Engineer: A tyrosine on one of the target's strands offers a binder both a ring to lean on and a hydroxyl to hydrogen-bond with. The target is an HTH hxlR-type domain-containing protein, and the binder is a 69-residue helical minibinder.

Target sequence: MKRQDFGCAPGCSVEVTLDLIDGKWKGVILYHLQEGRLRFGELRKRLPNITQRMLTKQLRALEEDDLVIRKVYAEVPPRVDYELSETGQRLRPVIDALKAWGDDNRARLDAASQARAAGAGKARSQKDMTSRLSREPQPA

Starting binder: SSSSDDDFELEDIYDGAMALLELAAGGKNKKKIEKIKKELEEAAEKGDKKKIKELATEALKILEEEKSS

Folding the sequences together gives this model.
């Protein structure tokens, strides 16, 4: 029996999954495609902070990894639809778990982020005690 | 007229043109395809809507040429 028949270390499978959907955008693109096929512009509307170039790059990577199918219709004007592959559909429980965890923890994470920003502001405010009326100098 | 919806429609046309050029890339028009990709990128940077639509039509023509050989 070959050693490889027992697989890799237990964490290796998590690594494989994370490599497929890592970064800010891949998981969210897959999430939106669970609703059905979408056009490029429809994905942009759902992801208002992504640039055109970044979305193209992400969709290309997802297609290369067989998570997304790009259907091209050679008509005037050309039409492209994006949808989940069979493999991409099998990721649904993983993507849904990511969303569920995020939903459950968003308030705590937002509060922690606001506390760090307030703490940083307090530190600067303590340093600038003499300019309490304004954070920046007011030239006359 | 409303230009915000036009912008997303234009992105669909841009994406479609790029997709057609990629489908044709395995054929005999490699240099022509790279030229059109560059022109399409330049047109998108300039917001040249007419040029993007013209290049999308050209991408269709190239794909049709690849299918007919």
């Amino acid at each position: 029996m070959k050693r490889q028949d027992f697989g890799c270390a237990p964490g290796c499978s998590v690594e494989v999954t994370l490599d497929l959907i890592d970064g800010k955008w891949k998981g969210v693109i897959l999430y939106h495609l669970q609703e059905g096929r979408l056009r490029f512009g429809e994905l942009r509307k759902r992801l208002p902070n992504i640039t055109q170039r970044m979305l193209t790059k992400q969709l290309r990577a997802l297609e290369e990894d067989d998570l997304v199918i790009r259907k091209v219709y050679a008509e005037v004007p050309p039409r492209v639809d994006y949808e989940l592959s069979e493999t991409g559909q099998r990721l649904r429980p993983v993507i849904d778990a990511l969303k569920a965890w995020g939903d459950d923890n968003r308030a705590r994470l937002d509060a922690a982020s606001q506390a760090r920003a307030a703490g940083a502001g307090k530190a600067r405010s303590q340093k600038d005690m003499t300019s309490r009326l304004s954070r920046e100098p007011q030239p006359a | 007229s409303s230009s915000s919806d036009d912008d997303f429609e234009l992105e669909d046309i841009y994406d479609g043109a790029m997709a057609l050029l990629e489908l044709a890339a395995g054929g005999k028009n490699k240099k022509k395809i790279e030229k059109i990709k560059k022109e399409l990128e330049e047109a998108a940077e300039k917001g040249d809507k007419k040029k993007i639509k013209e290049l999308a039509t050209e991408a269709l023509k190239i794909l049709e040429e690849e299918k007919s050989s």

How do they meet?

Analyst: Every structure and outcome here is computed, and none comes from an experiment. The binder's first helix runs past that tyrosine, Tyr82, and the target's Phe40 and Val72, with arginines nearby. Its third helix meets the target loop from Ala74 to Pro78.

Engineer: The first round is D15W/A19Q/L23I/A56F. What happens?

Analyst: A large loss is predicted. In the starting design, the binder's Asp15 lies against Phe40 and hydrogen-bonds to Tyr82, Ala19 and Leu23 touch Val72, and Ala56 meets Pro78. The variant has no reliable placement. Bulkier side chains may crowd the interface, but no single swap can be blamed.

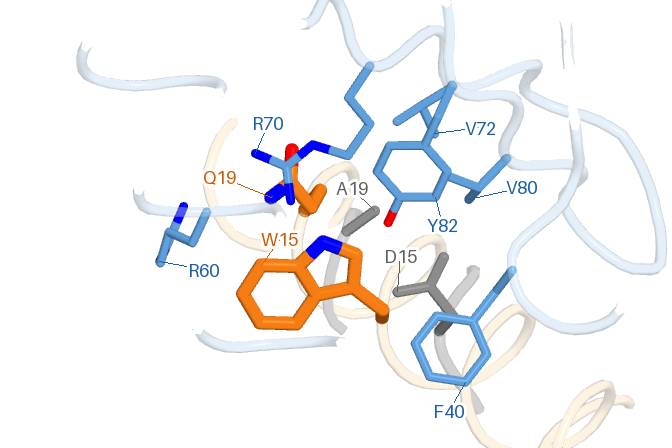
D15W and A19Q near the target's Phe40, Val72 and Tyr82, with old side chains gray, new ones orange and target residues blue. Only one of the repeated predictions is pictured each time, with dashes for its possible hydrogen bonds; the description keeps to bonds found in a majority of the models.

Engineer: And D15S alone?

Analyst: It is predicted to be very harmful. Serine still touches Phe40 but loses the hydrogen bond and packing with Tyr82. It is shorter than aspartate and uncharged, so it probably cannot stand in for the carboxylate.

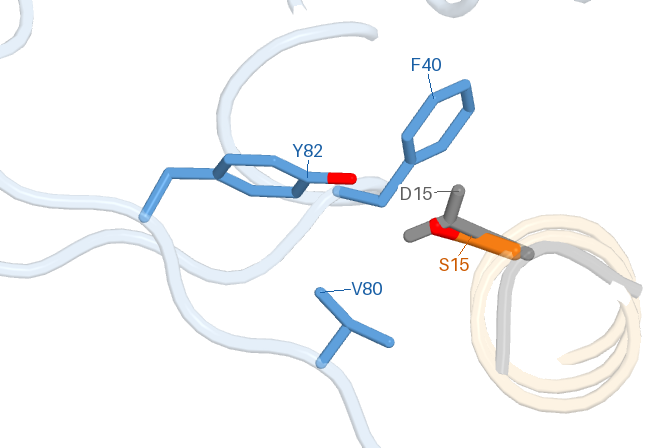
D15S beside the target's Phe40, Val80 and Tyr82.

Engineer: What about D5E?

Analyst: That swap is predicted to be harmless, with no real gain. Asp5, near the start of the binder's first helix, only grazes the target's Lys45, and glutamate finds no lasting partner. The starting design remains the reference, the best so far.

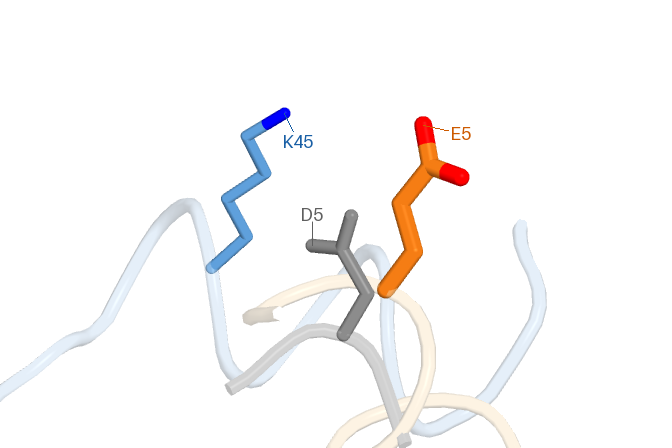
D5E with the target's Lys45.

Engineer: Next comes F8Y/A19S.

Analyst: The pair is predicted to improve binding and becomes the reference. The binder's Tyr8 rests against Gly41, Arg44 and Lys45, as phenylalanine does. Ser19 keeps alanine's contact with Val72, and also touches and hydrogen-bonds to the target's Arg70. The binder's Glu22 now leans on Arg60 too. The small added hydroxyl at 19 is a plausible cause, though the swaps are not separated.

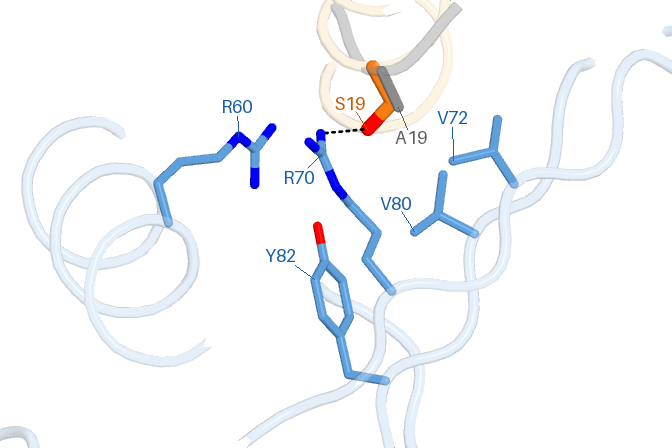
A19S among the target's Arg60, Arg70, Val72 and Tyr82.

Engineer: How does D12E/A17D/M18F/A56S fare?

Analyst: It is predicted to impair binding severely, and no dependable arrangement emerges. The binder's Asp12 sits against Arg39 and hydrogen-bonds to the target backbone at Phe40 and Gly41. Such bonds need exact reach, which a longer glutamate may upset. But Ala17 and Ala56 also turn polar near Pro78, and Met18 becomes aromatic near Arg60, so the cause stays open.

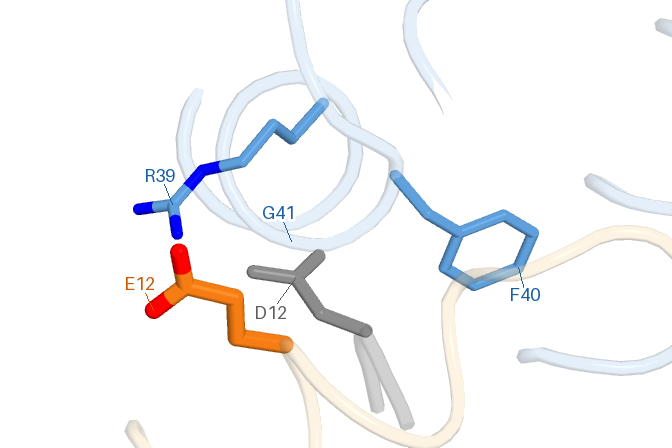
D12E laid onto the earlier design's pose, near the target's Arg39, Phe40 and Gly41.

Engineer: What does Y14L do?

Analyst: It brings a predicted gain, and Leu14 joins the reference. Tyrosine at this first-helix position lies against the target's Gln52, while leucine only brushes it. Leucine generally favors helices, which might help, but the contacts don't explain the result.

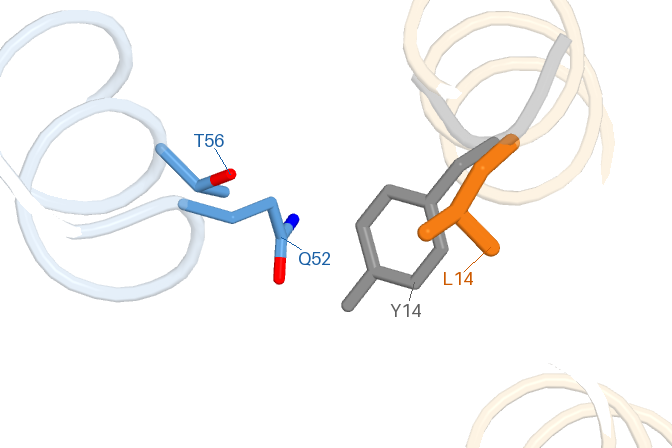
Y14L beside the target's Gln52 and Thr56.

Engineer: Then D12G/D15N/E22P/E41Q?

Analyst: The predicted loss is large, with no convincing bound structure. In the reference, Asp12 bonds to the target backbone, Asp15 by now pairs with Arg60 as well as Tyr82, and Glu22 forms salt bridges with Arg60 and Arg70. Glu41, on the second helix, skims Arg53. Every swap removes a negative charge facing a basic surface, and glycine and proline may also destabilize the binder's helix.

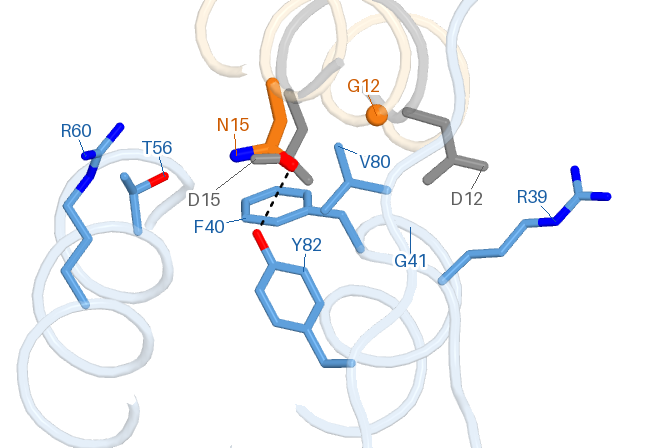
D15N and D12G near the target's Arg39, Phe40, Gly41, Arg60 and Tyr82.

Engineer: Where does D7M/D15M/K51R/K53F land?

Analyst: This set is predicted to be strongly harmful. Met15 keeps Phe40 but gives up Tyr82 and the Arg60 salt bridge, and Glu22 no longer leans on Arg60. The binder's Met7 and Phe53 only graze Arg44 and Pro77, and its Arg51 holds nothing. Leu60 touches more of the target loop, evidently without compensating. Position 15 is the suspect, though this round cannot isolate it.

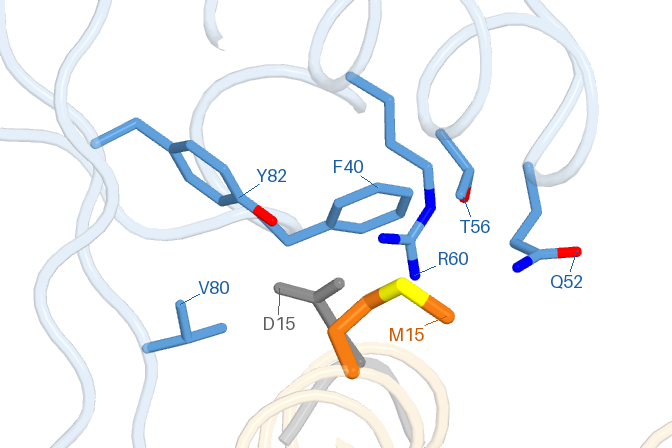
D15M amid the target's Phe40, Gln52, Arg60 and Tyr82.

Engineer: And D15M/A44Y?

Analyst: That is predicted to impair binding, though less drastically. Met15 touches Phe40 and Gln52 but again lacks aspartate's bonds to Tyr82 and Arg60. On the binder's second helix, Ala44 has no stable target contact, whereas the longer Tyr44 reaches Gln52. The added packing does not seem to make up for the lost polar bonds.

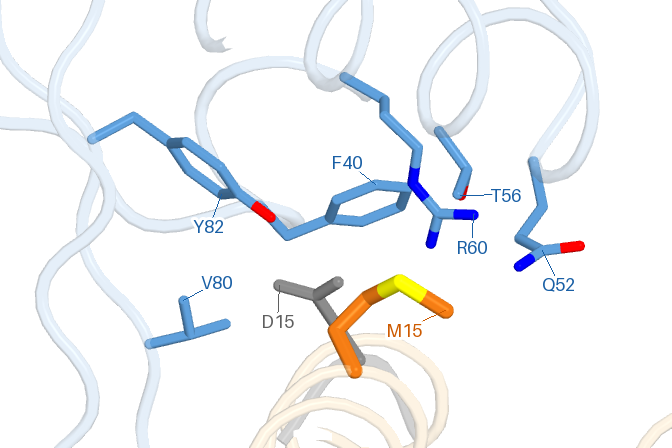
D15M with the target's Phe40, Gln52, Thr56, Arg60 and Tyr82.

Engineer: What comes of Y8N/S19D?

Analyst: A steep predicted loss. Asn8 retains only Lys45 from the surface that the tyrosine ring covers. Asp19 leaves Arg70 and Val72 and hydrogen-bonds to Tyr82. The binder shifts, and its Asp15 loses both Tyr82 and Arg60. The neighboring carboxylates may compete for one site, although removing the ring could also be responsible.

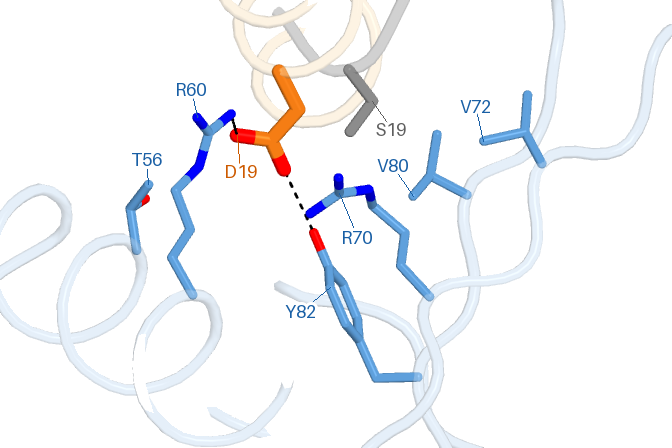
S19D near the target's Arg60, Arg70, Val72 and Tyr82.

Engineer: Now S19F/L20I/E22W/L60V.

Analyst: Binding is predicted to be badly impaired. Phe19 touches Arg70 and Val72 but cannot make serine's hydrogen bond. Trp22 has no lasting contact where glutamate pairs with Arg60 and Arg70, and the binder's Leu23 comes off Val72. Ile20 keeps Ala74 and Pro78, while Val60 trades Ala74 for Val76. Replacing polar partners of the arginines with rings seems the likeliest cost.

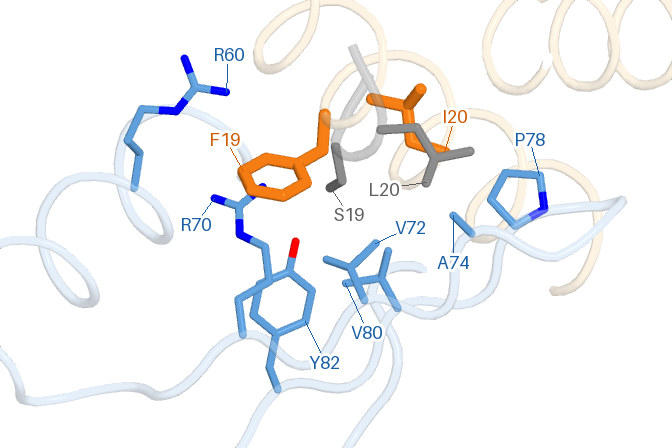
S19F and L20I near the target's Arg70, Val72, Ala74 and Pro78.

Engineer: What about D15M by itself?

Analyst: Alone it is predicted to be very harmful. Methionine stays on Phe40, but the links to Tyr82 and Arg60 go, as does Glu22's packing against Arg60. A nonpolar chain apparently cannot replace the carboxylate. Since D15M/A44Y fares less badly against the same reference, Tyr44 probably offsets some of the damage.

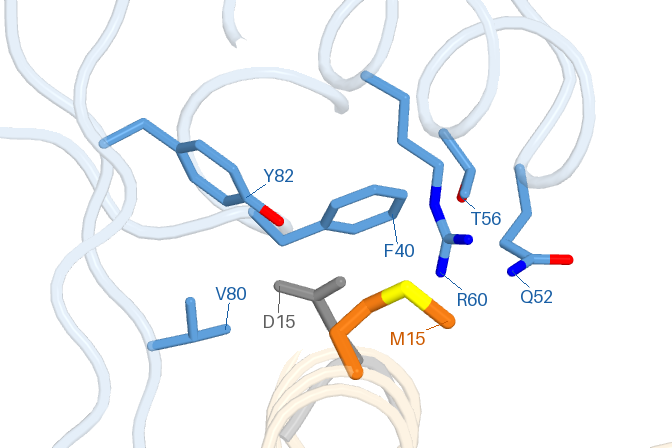
D15M facing the target's Phe40, Arg60, Val80 and Tyr82.

Engineer: How about D5E/E22D/A44Y/K51R?

Analyst: This combination is predicted to be helpful, and all its swaps enter the reference. The shorter Asp22 no longer leans on Arg60 but keeps the salt bridges to Arg60 and Arg70. Tyr44 again reaches Gln52, while the binder's Glu5 and Arg51 have no regular target partner. The methionine comparison points toward Tyr44, but its share here is not isolated.

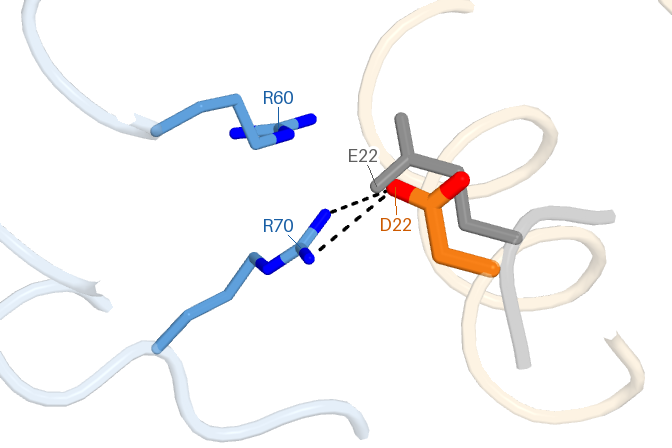
E22D with the target's Arg60 and Arg70.

Engineer: And D15S on this reference?

Analyst: Again the predicted loss is large. Serine retains Phe40 and forfeits Tyr82 and the Arg60 salt bridge. The changes accumulated elsewhere in the binder do not appear to make aspartate dispensable.

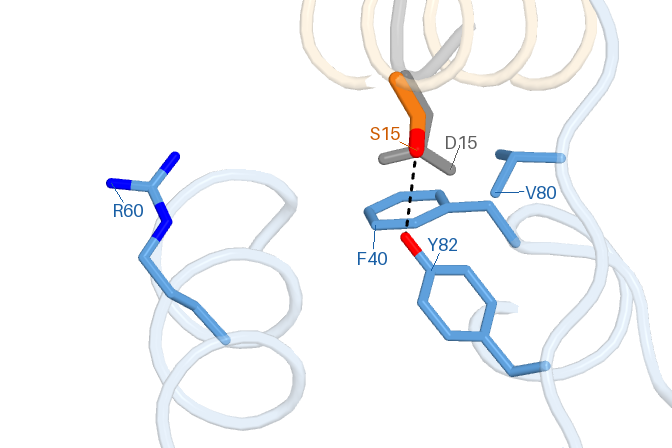
D15S near the target's Phe40, Arg60, Val80 and Tyr82.

Engineer: What follows from E11H/L20E/D22N/L60F?

Analyst: It is predicted to do great harm, and the binder cannot be placed with any certainty. In the reference, Glu11 lies against Phe40 and Gln52 and pairs with Arg44, while Asp22 pairs with Arg60 and Arg70. Both lose their negative charge. Leu20 becomes charged against nonpolar Val72, Ala74 and Pro78, and Leu60 grows beside Ala74. Any of these could contribute.

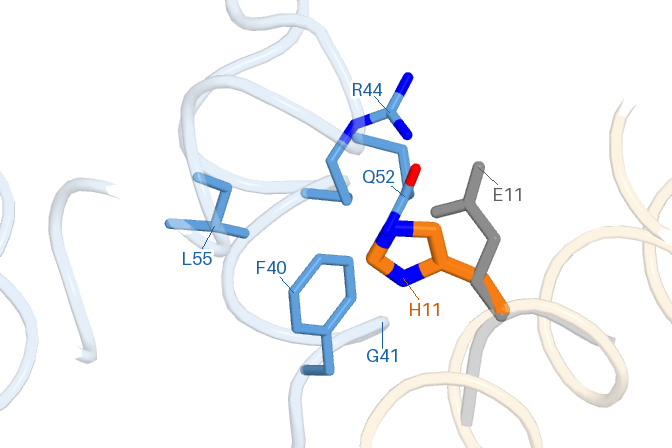
E11H laid onto the earlier design's pose, near the target's Phe40, Arg44 and Gln52.

Engineer: And I13D/G16S?

Analyst: The pair is predicted to be harmless, and the reference stays. The binder's Ile13 only skims Pro77 and Pro78, and aspartate there holds nothing. Ser16 rests on Pro78, which glycine merely grazes, while Ala56 loses that contact. The small changes may cancel out.

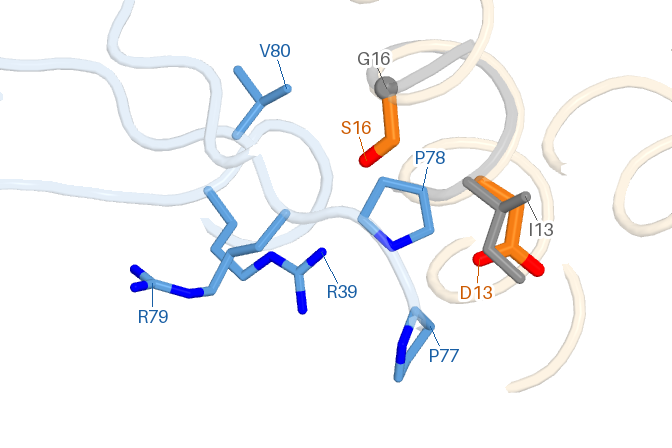
G16S and I13D beside the target's Arg39, Pro77, Pro78 and Val80.

Engineer: Which design is best overall?

Analyst: The one carrying D5E/F8Y/Y14L/A19S/E22D/A44Y/K51R. It is predicted to bind far better than the start, with a confidently modelled interface.

Final binder: SSSSEDDYELEDILDGAMSLLDLAAGGKNKKKIEKIKKELEEAYEKGDKKRIKELATEALKILEEEKSS

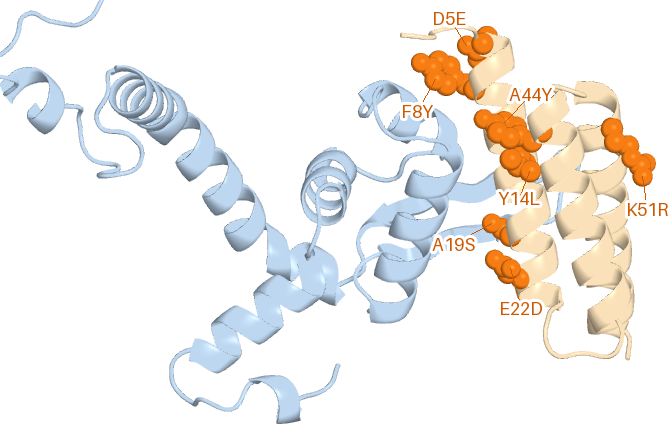
The final complex, with the target pale blue, the binder pale orange and side chains that differ from the start as orange spheres.

Engineer: So what does this target want from a binder?

Analyst: The predictions favor an acidic helix face, with the clearest case being the binder's Asp15, which lies against Phe40 and bonds to Tyr82 and Arg60. Serine or methionine there is enough for a large predicted loss. Around it, they favor Glu11 for Arg44, Asp12 for Arg39 and the Gly41 backbone, an acid at 22 for Arg60 and Arg70, and a small hydroxyl at 19 for Arg70, though that evidence comes from combined swaps.

For packing, the favored design has an aromatic ring at 8 over Gly41, Arg44 and Lys45, and Leu14 and Tyr44 by Gln52. Its Leu20, Leu23, Ala56 and Leu60 cover the nonpolar stretch from Val72 to Pro78. Positions 5, 13 and 16 look tolerant of the swaps tried. Above all, the predictions argue against replacing Asp15. More tentatively, they discourage stripping the other interface acids, putting bulk or an acid at 19, and placing a charge at 20.